The target was a GntR-family transcriptional regulator from Sphingobacteriaceae, or possibly one domain of it: MEFRDNKAIYLQIAEYVCEHILLEKWQADQKIPSVREMAVTLEVNPNTVMRTYELLQNKNIINNKRGIGFFVAEEAVANVKSYRKAQFMEDELPIVFRNIYLLNIDFEELQTRYNTFVKENF

The starting design, our first parent, was a 70-residue minibinder: GEEEWSEEANEDALSFGELMELFKAYKEDKGGTLTLEQAEQFLSIASPMFANKEEYEEFSAYAKEAVANQ

The site spanned target helices carrying V35, R36, P46, M50 and E54, along with the strands and loop running from N64 to F70. All structures and binding effects here were computed, and none was measured. Each trial mutated the parent, meaning the best binder so far.

## Trial 1: L22→N

L22, in the binder's first helix, rested against target P46, N47 and M50. With asparagine there, the binder seemed, in the prediction, to bind far less strongly than the parent. No reliable pose emerged, which suggested that a polar amide was a poor substitute for leucine on this largely nonpolar patch.

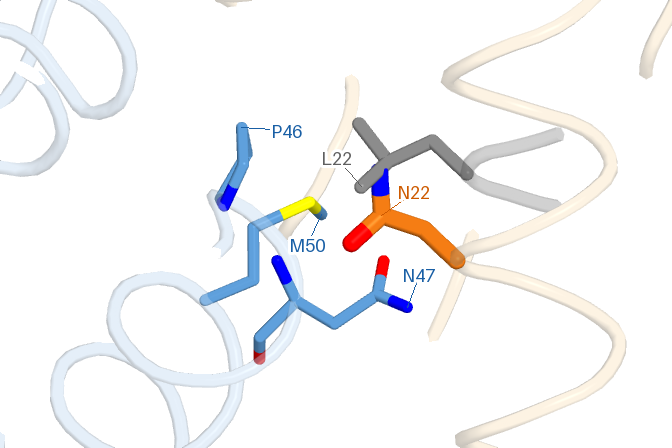
L22→N beside target P46, N47 and M50, with the old side chain gray, the new one orange and target residues blue. These views use one predicted model apiece and draw its polar contacts as dashes; the description keeps to bonds found in a majority of the models.

## Trial 2: L43→M

L43, in the binder's second helix, only grazed target R66. Between the parent and the methionine variant, neither was predicted to be the better binder. Methionine grazed R66 too, plausibly as a similar flexible, nonpolar side chain, and the parent stayed.

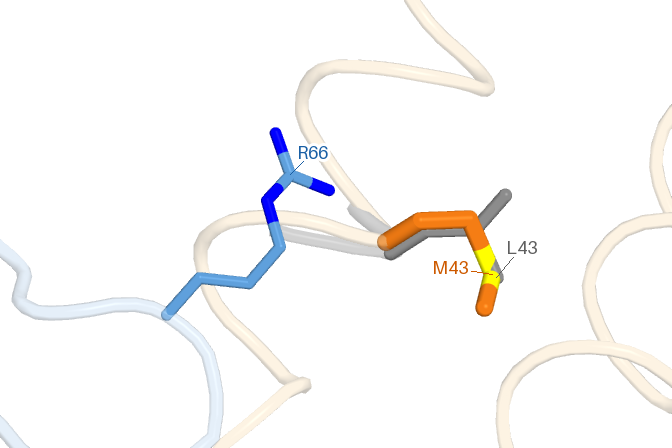
L43→M beside target R66.

## Trial 3: S47→H

Binder S47, also in the second helix, lay against target R66 and hydrogen-bonded to the G67 backbone. The computed verdict on histidine was destabilizing for binding. The variant could not be placed with confidence, perhaps because the ring was too bulky for a space that suited a small hydroxyl.

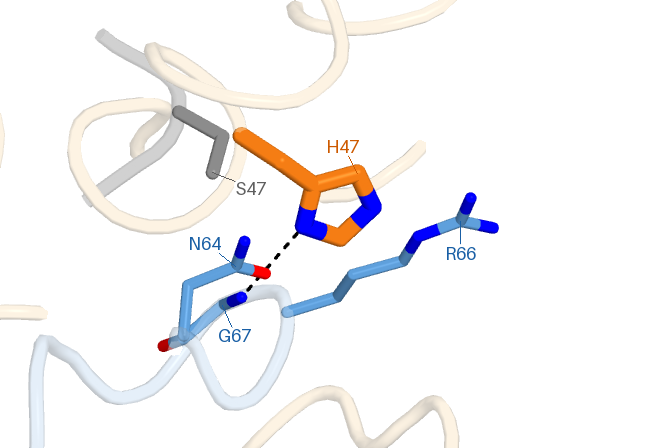
S47→H with target N64, R66 and G67.

## Trial 4: E3→V, L43→R, A46→I

E3, in the binder's opening loop, leaned on target R66, while second-helix L43 and A46 brushed target R66 and M50, respectively. Predicted binding deteriorated sharply after the three mutations, and no dependable pose remained. An arginine near R66 may have been repelled, but no mutation could be singled out.

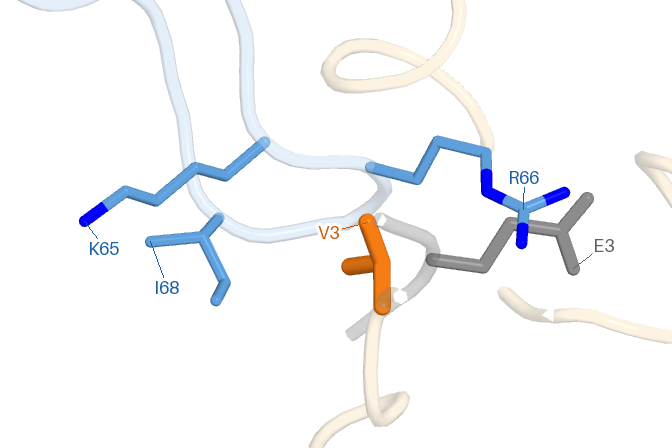
E3→V with target K65, R66 and I68.

## Trial 5: L43→V

Binder L43, with its glancing contact on target R66, now became valine. If this mutation was introduced, the prediction went, binding would weaken. Valine made no lasting target contact. Binder L22 lost target M50, and binder P48 traded target G67 for F70. Valine's branching near the backbone may have disturbed the helix.

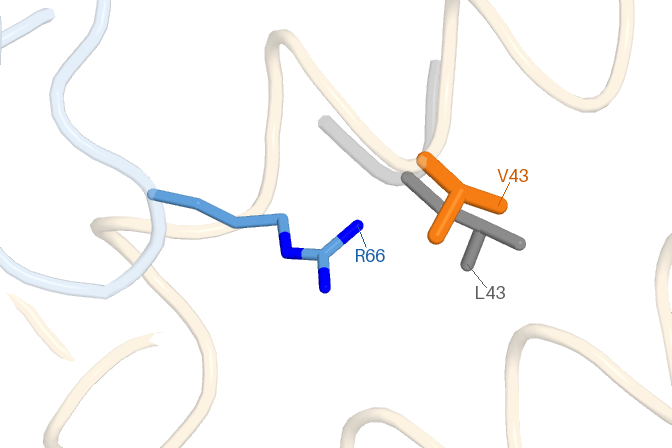
L43→V near target R66.

## Trial 6: L43→F

Next, phenylalanine replaced the same leucine at the fringe of target R66. The binder ended up with worse predicted binding. The ring found no steady target partner, and binder E2, E11 and P48 lost contacts. Since methionine was tolerated and valine was not, side-chain shape here may have mattered to the binder's own packing.

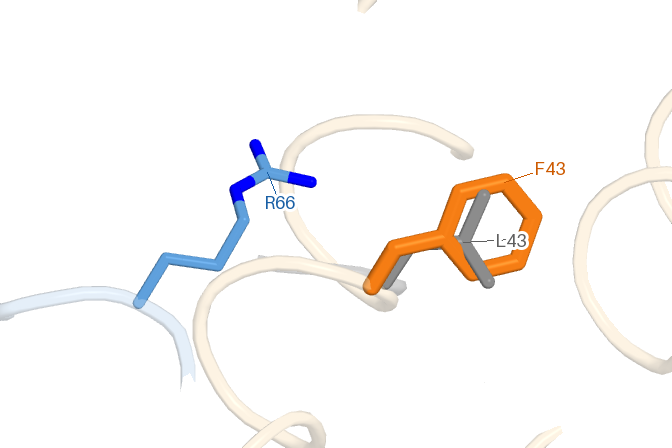
L43→F near target R66.

## Trial 7: E11→D

E11, in the binder's opening loop, hydrogen-bonded through its backbone to target R36. The aspartate variant appeared, as modelled, to bind about as strongly as the parent, which was kept. The bond survived, presumably because it did not depend on side-chain length.

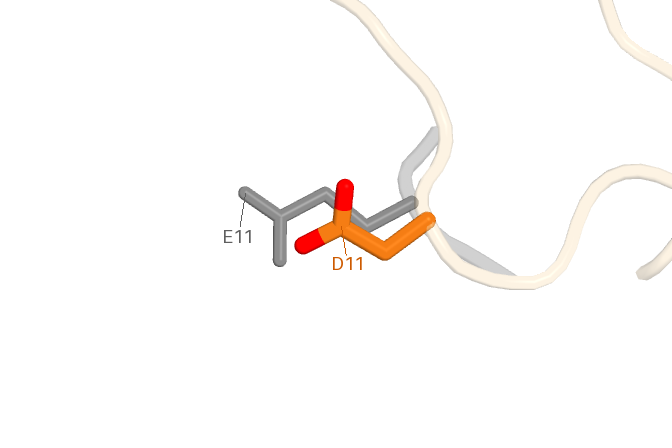
E11→D, with no target residue near enough to be drawn.

## Trial 8: E2→D

Binder E2, near the start of that loop, shared a backbone-to-backbone hydrogen bond with target R66. Of parent and variant, the prediction preferred neither, so the parent stood. Aspartate merely skimmed R66, suggesting that the lost bond had contributed little.

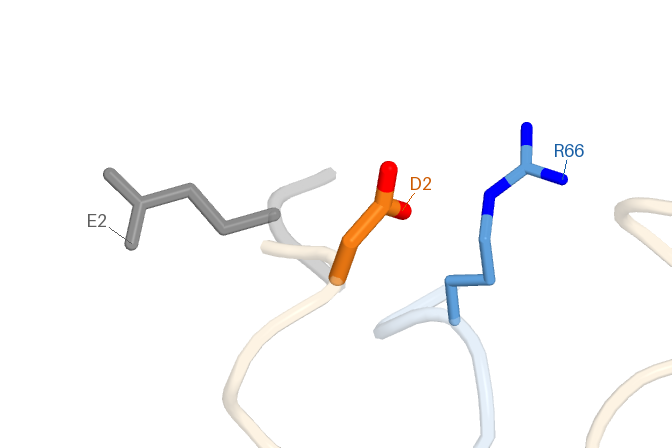
E2→D beside target R66, with the old binder laid onto the new pose.

## Trial 9: E4→I, E40→K, Y56→R

The binder's loop residue E4 bonded to the backbone of target R66 and touched I68. Second-helix E40 brushed R66, while third-helix Y56 lay against it and hydrogen-bonded to it. The predicted verdict on the trio was strongly destabilizing for binding. No trustworthy pose was found. New positive charges around R66 were a plausible cause, though the mutations were not separated.

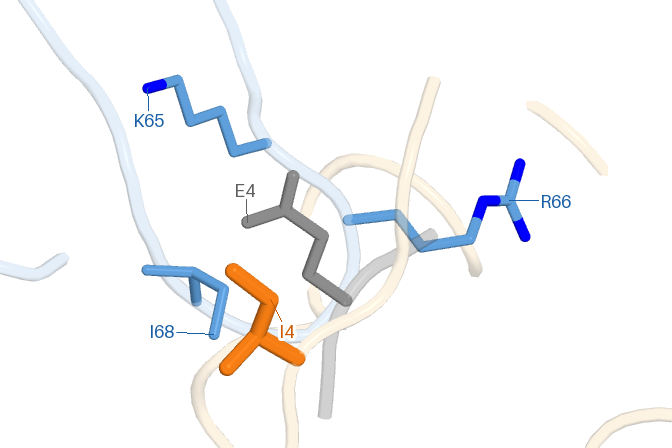
E4→I with target K65, R66 and I68, the variant laid onto the parent's pose.

## Trial 10: L14→F

L14, in the loop before the binder's first helix, sat against target R36. Predicted binding improved with phenylalanine, and this variant became the parent. The ring reached target P46 as well as R36, probably filling the surface more fully. Binder E18 gained a salt bridge to target R36, and binder I45 and S47 reached target Q57 and N64, respectively, although some hydrogen bonds elsewhere disappeared.

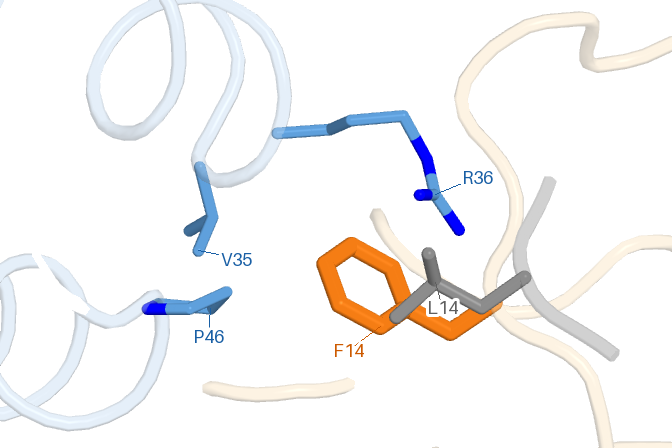
L14→F with target V35, R36 and P46.

## Trial 11: I45→V

I45, in the binder's second helix, nestled among target M50, Y53, E54, Q57 and F70. If valine took its place, binding was expected to stay about the same, and the parent was retained. Valine kept only M50 and E54, so these may have been the contacts that mattered most.

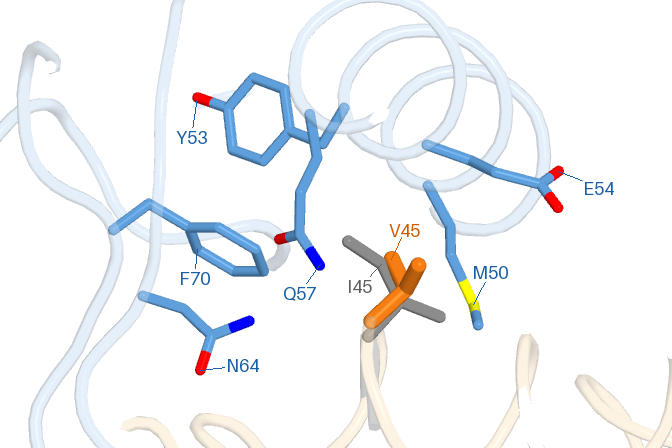
I45→V among target M50, Y53, E54, Q57, N64 and F70.

## Trial 12: E4→D, K30→R, F50→D

The binder's loop residues E4 and F50 lightly touched target R66 and G67, respectively, and first-helix K30 formed a salt bridge with target E54. With all three mutated, the binder came out far worse in predicted binding. Yet R30 kept the bridge, D4 met target I68, and D50 still skimmed G67. These contacts did not explain the drop, though losing the ring of F50 might have loosened the binder's fold.

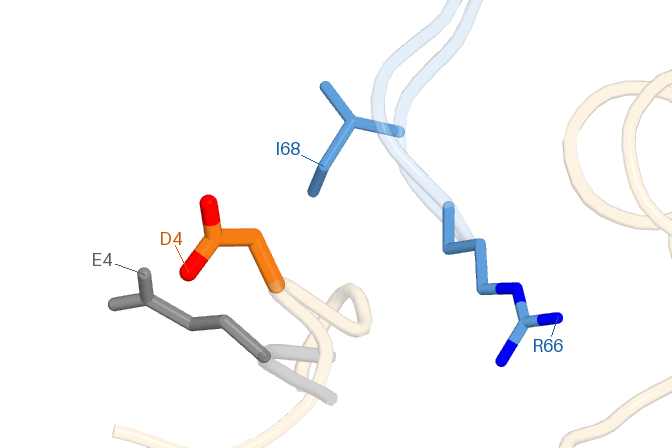
E4→D with target R66 and I68.

## Trial 13: A13→M, L22→M, I45→A

The binder's loop residue A13 made a backbone hydrogen bond to target R36, L22 touched target P46 and N47, and I45 covered the patch around target M50 and F70. The triple variant seemed, by computation, to bind much less strongly than the parent. Both methionines preserved their positions' contacts, but A45 offered only a backbone hydrogen bond to target Q57. Lost nonpolar packing was the likeliest reason, though alanine was never tried alone.

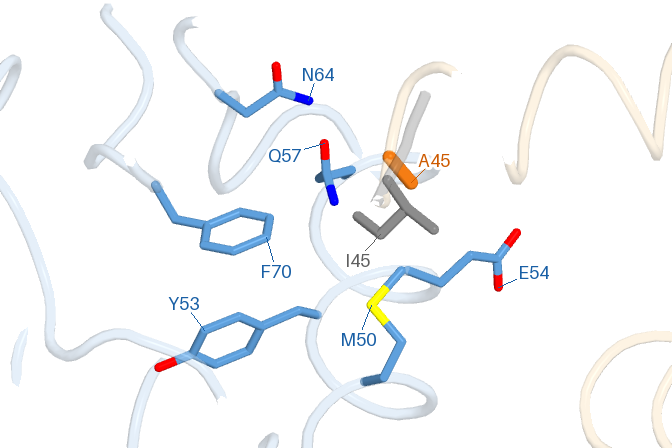
I45→A among target M50, Y53, E54, Q57, N64 and F70.

## Trial 14: F14→D

Binder F14 lay across target R36 and P46. Of the parent and the aspartate variant, the better predicted binder was the parent. Aspartate formed a salt bridge with R36 but gave up the packing, while binder A13 and E18 lost their bonds to that arginine. A charge pair apparently could not replace the nonpolar cover.

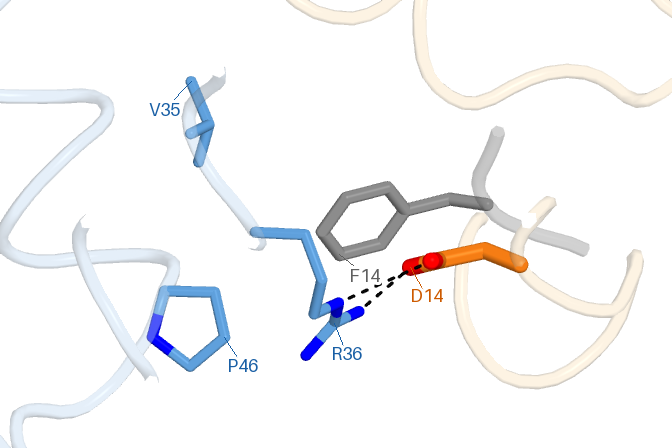
F14→D with target V35, R36 and P46.

## Trial 15: F14→E, A25→Y, D29→E

Binder F14 covered target R36 and P46, while in the first helix A25 touched target N47 and D29 formed a salt bridge with target R51. The computed verdict on this set was severely destabilizing for binding. The pose became uncertain. Losing the ring probably hurt again, and tyrosine may have crowded N47, but each mutation's share was unknown.

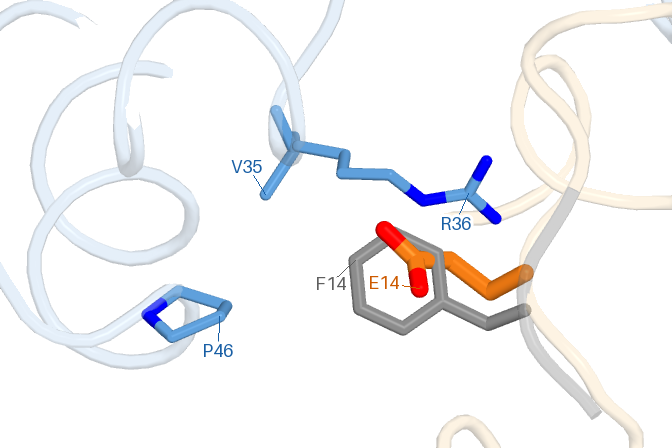
F14→E with target V35, R36 and P46.

## Trial 16: D12→N, S44→D, P48→E

The binder's loop residue D12 touched target S34 and the like-charged E37. Second-helix S44 bonded through its backbone to target N64, and P48, in the following loop, rested on target N64, G69 and F70. Modelled binding improved after these mutations, and all three were carried forward.

N12 hydrogen-bonded to target E37 and, through its backbone, to R36. D44 added a salt bridge to target R66 and hydrogen bonds to Q57 and N64, while E48 bonded to the backbone of target V35. Relieved repulsion and new polar pairings could both have helped, so the credit belonged to the set.

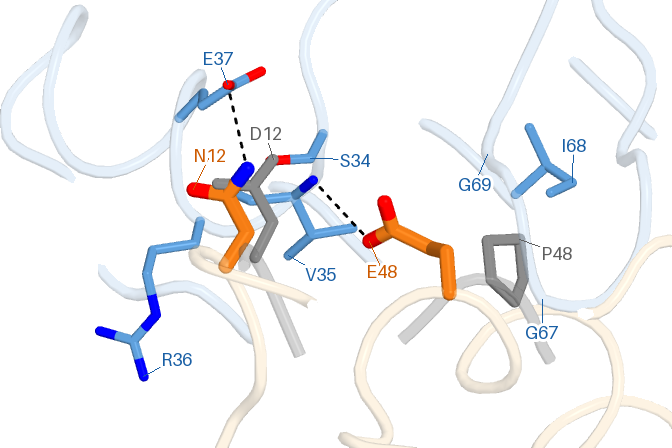
P48→E and D12→N with target S34, V35, R36, E37, G67, I68 and G69.

## Trial 17: M49→D

M49, in the loop after the binder's second helix, pressed against target V35 and M50. If aspartate was introduced, binding was predicted to improve, and this variant became the parent. D49 hydrogen-bonded to target S34 and the backbone of V35 and R36. Backbone amides exposed at the start of a helix suit a carboxylate, which likely explained the gain. Binder E48 also gained a salt bridge to target K31, while binder N12 lost its bond to target E37.

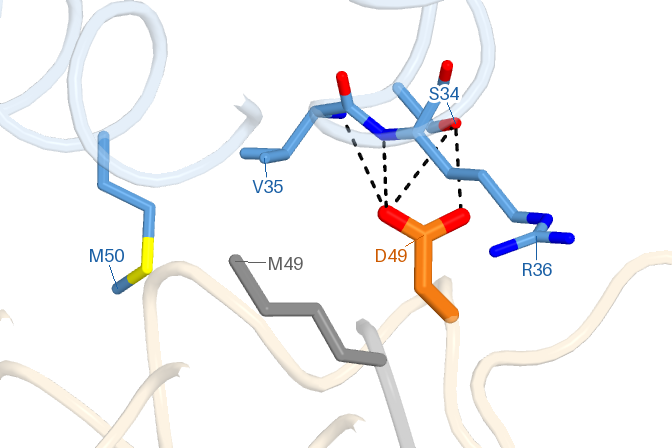
M49→D with target S34, V35, R36 and M50.

## Trial 18: E2→D, D49→L, Y56→R

Binder E2 now had no stable target contact, D49 held target S34, V35 and R36, and Y56 engaged target R66. As for this combination, the binder ended up with far worse predicted binding. D2 remained unengaged, L49 touched V35 without the hydrogen bonds, and R56 put a positive charge beside R66. Because E2→D had been neutral earlier, the other two mutations were the likelier causes.

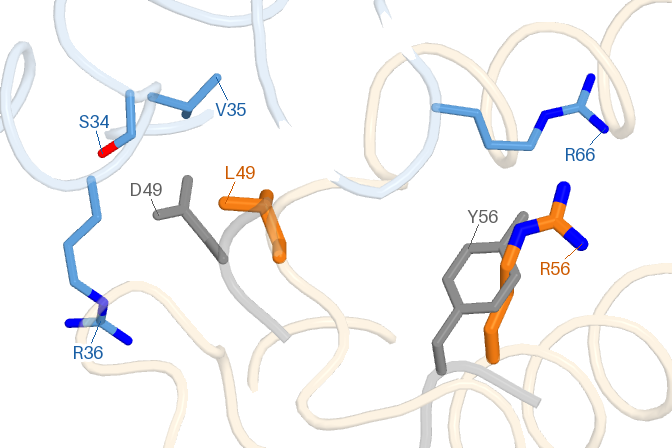
D49→L and Y56→R with target S34, V35, R36 and R66.

## The final design and its lessons

The best design came from trial 17 and carried D12→N, L14→F, S44→D, P48→E and M49→D: GEEEWSEEANENAFSFGELMELFKAYKEDKGGTLTLEQAEQFLDIASEDFANKEEYEEFSAYAKEAVANQ

It was predicted to bind far better than the starting design, and its interface was modelled with confidence.

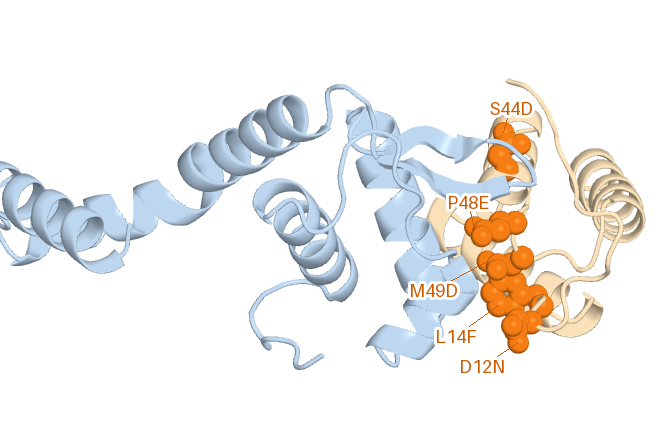
The final complex, with the target pale blue, the binder pale orange and side chains that differ from the start as orange spheres.

The predictions favored a nonpolar center, with an aromatic ring at binder position 14 over target V35, R36 and P46, leucine at 22 against P46, N47 and M50, and isoleucine or valine at 45 against M50 and E54. Around it they favored well-placed polar groups, most clearly aspartate at 49 facing target S34 and the adjoining backbone. A small serine suited position 47, and N12, D44 and E48 helped as a set. Binder Y56 stayed against target R66, and binder E18 and K30 paired with target R36 and E54, though none was tested alone.

The predictions argued against aspartate at 14, asparagine at 22, histidine at 47, and valine or phenylalanine at 43, even though that position scarcely met the target. More tentatively, since the evidence came from combined mutations, they disfavored shrinking position 45 to alanine and adding positive charge near target R66.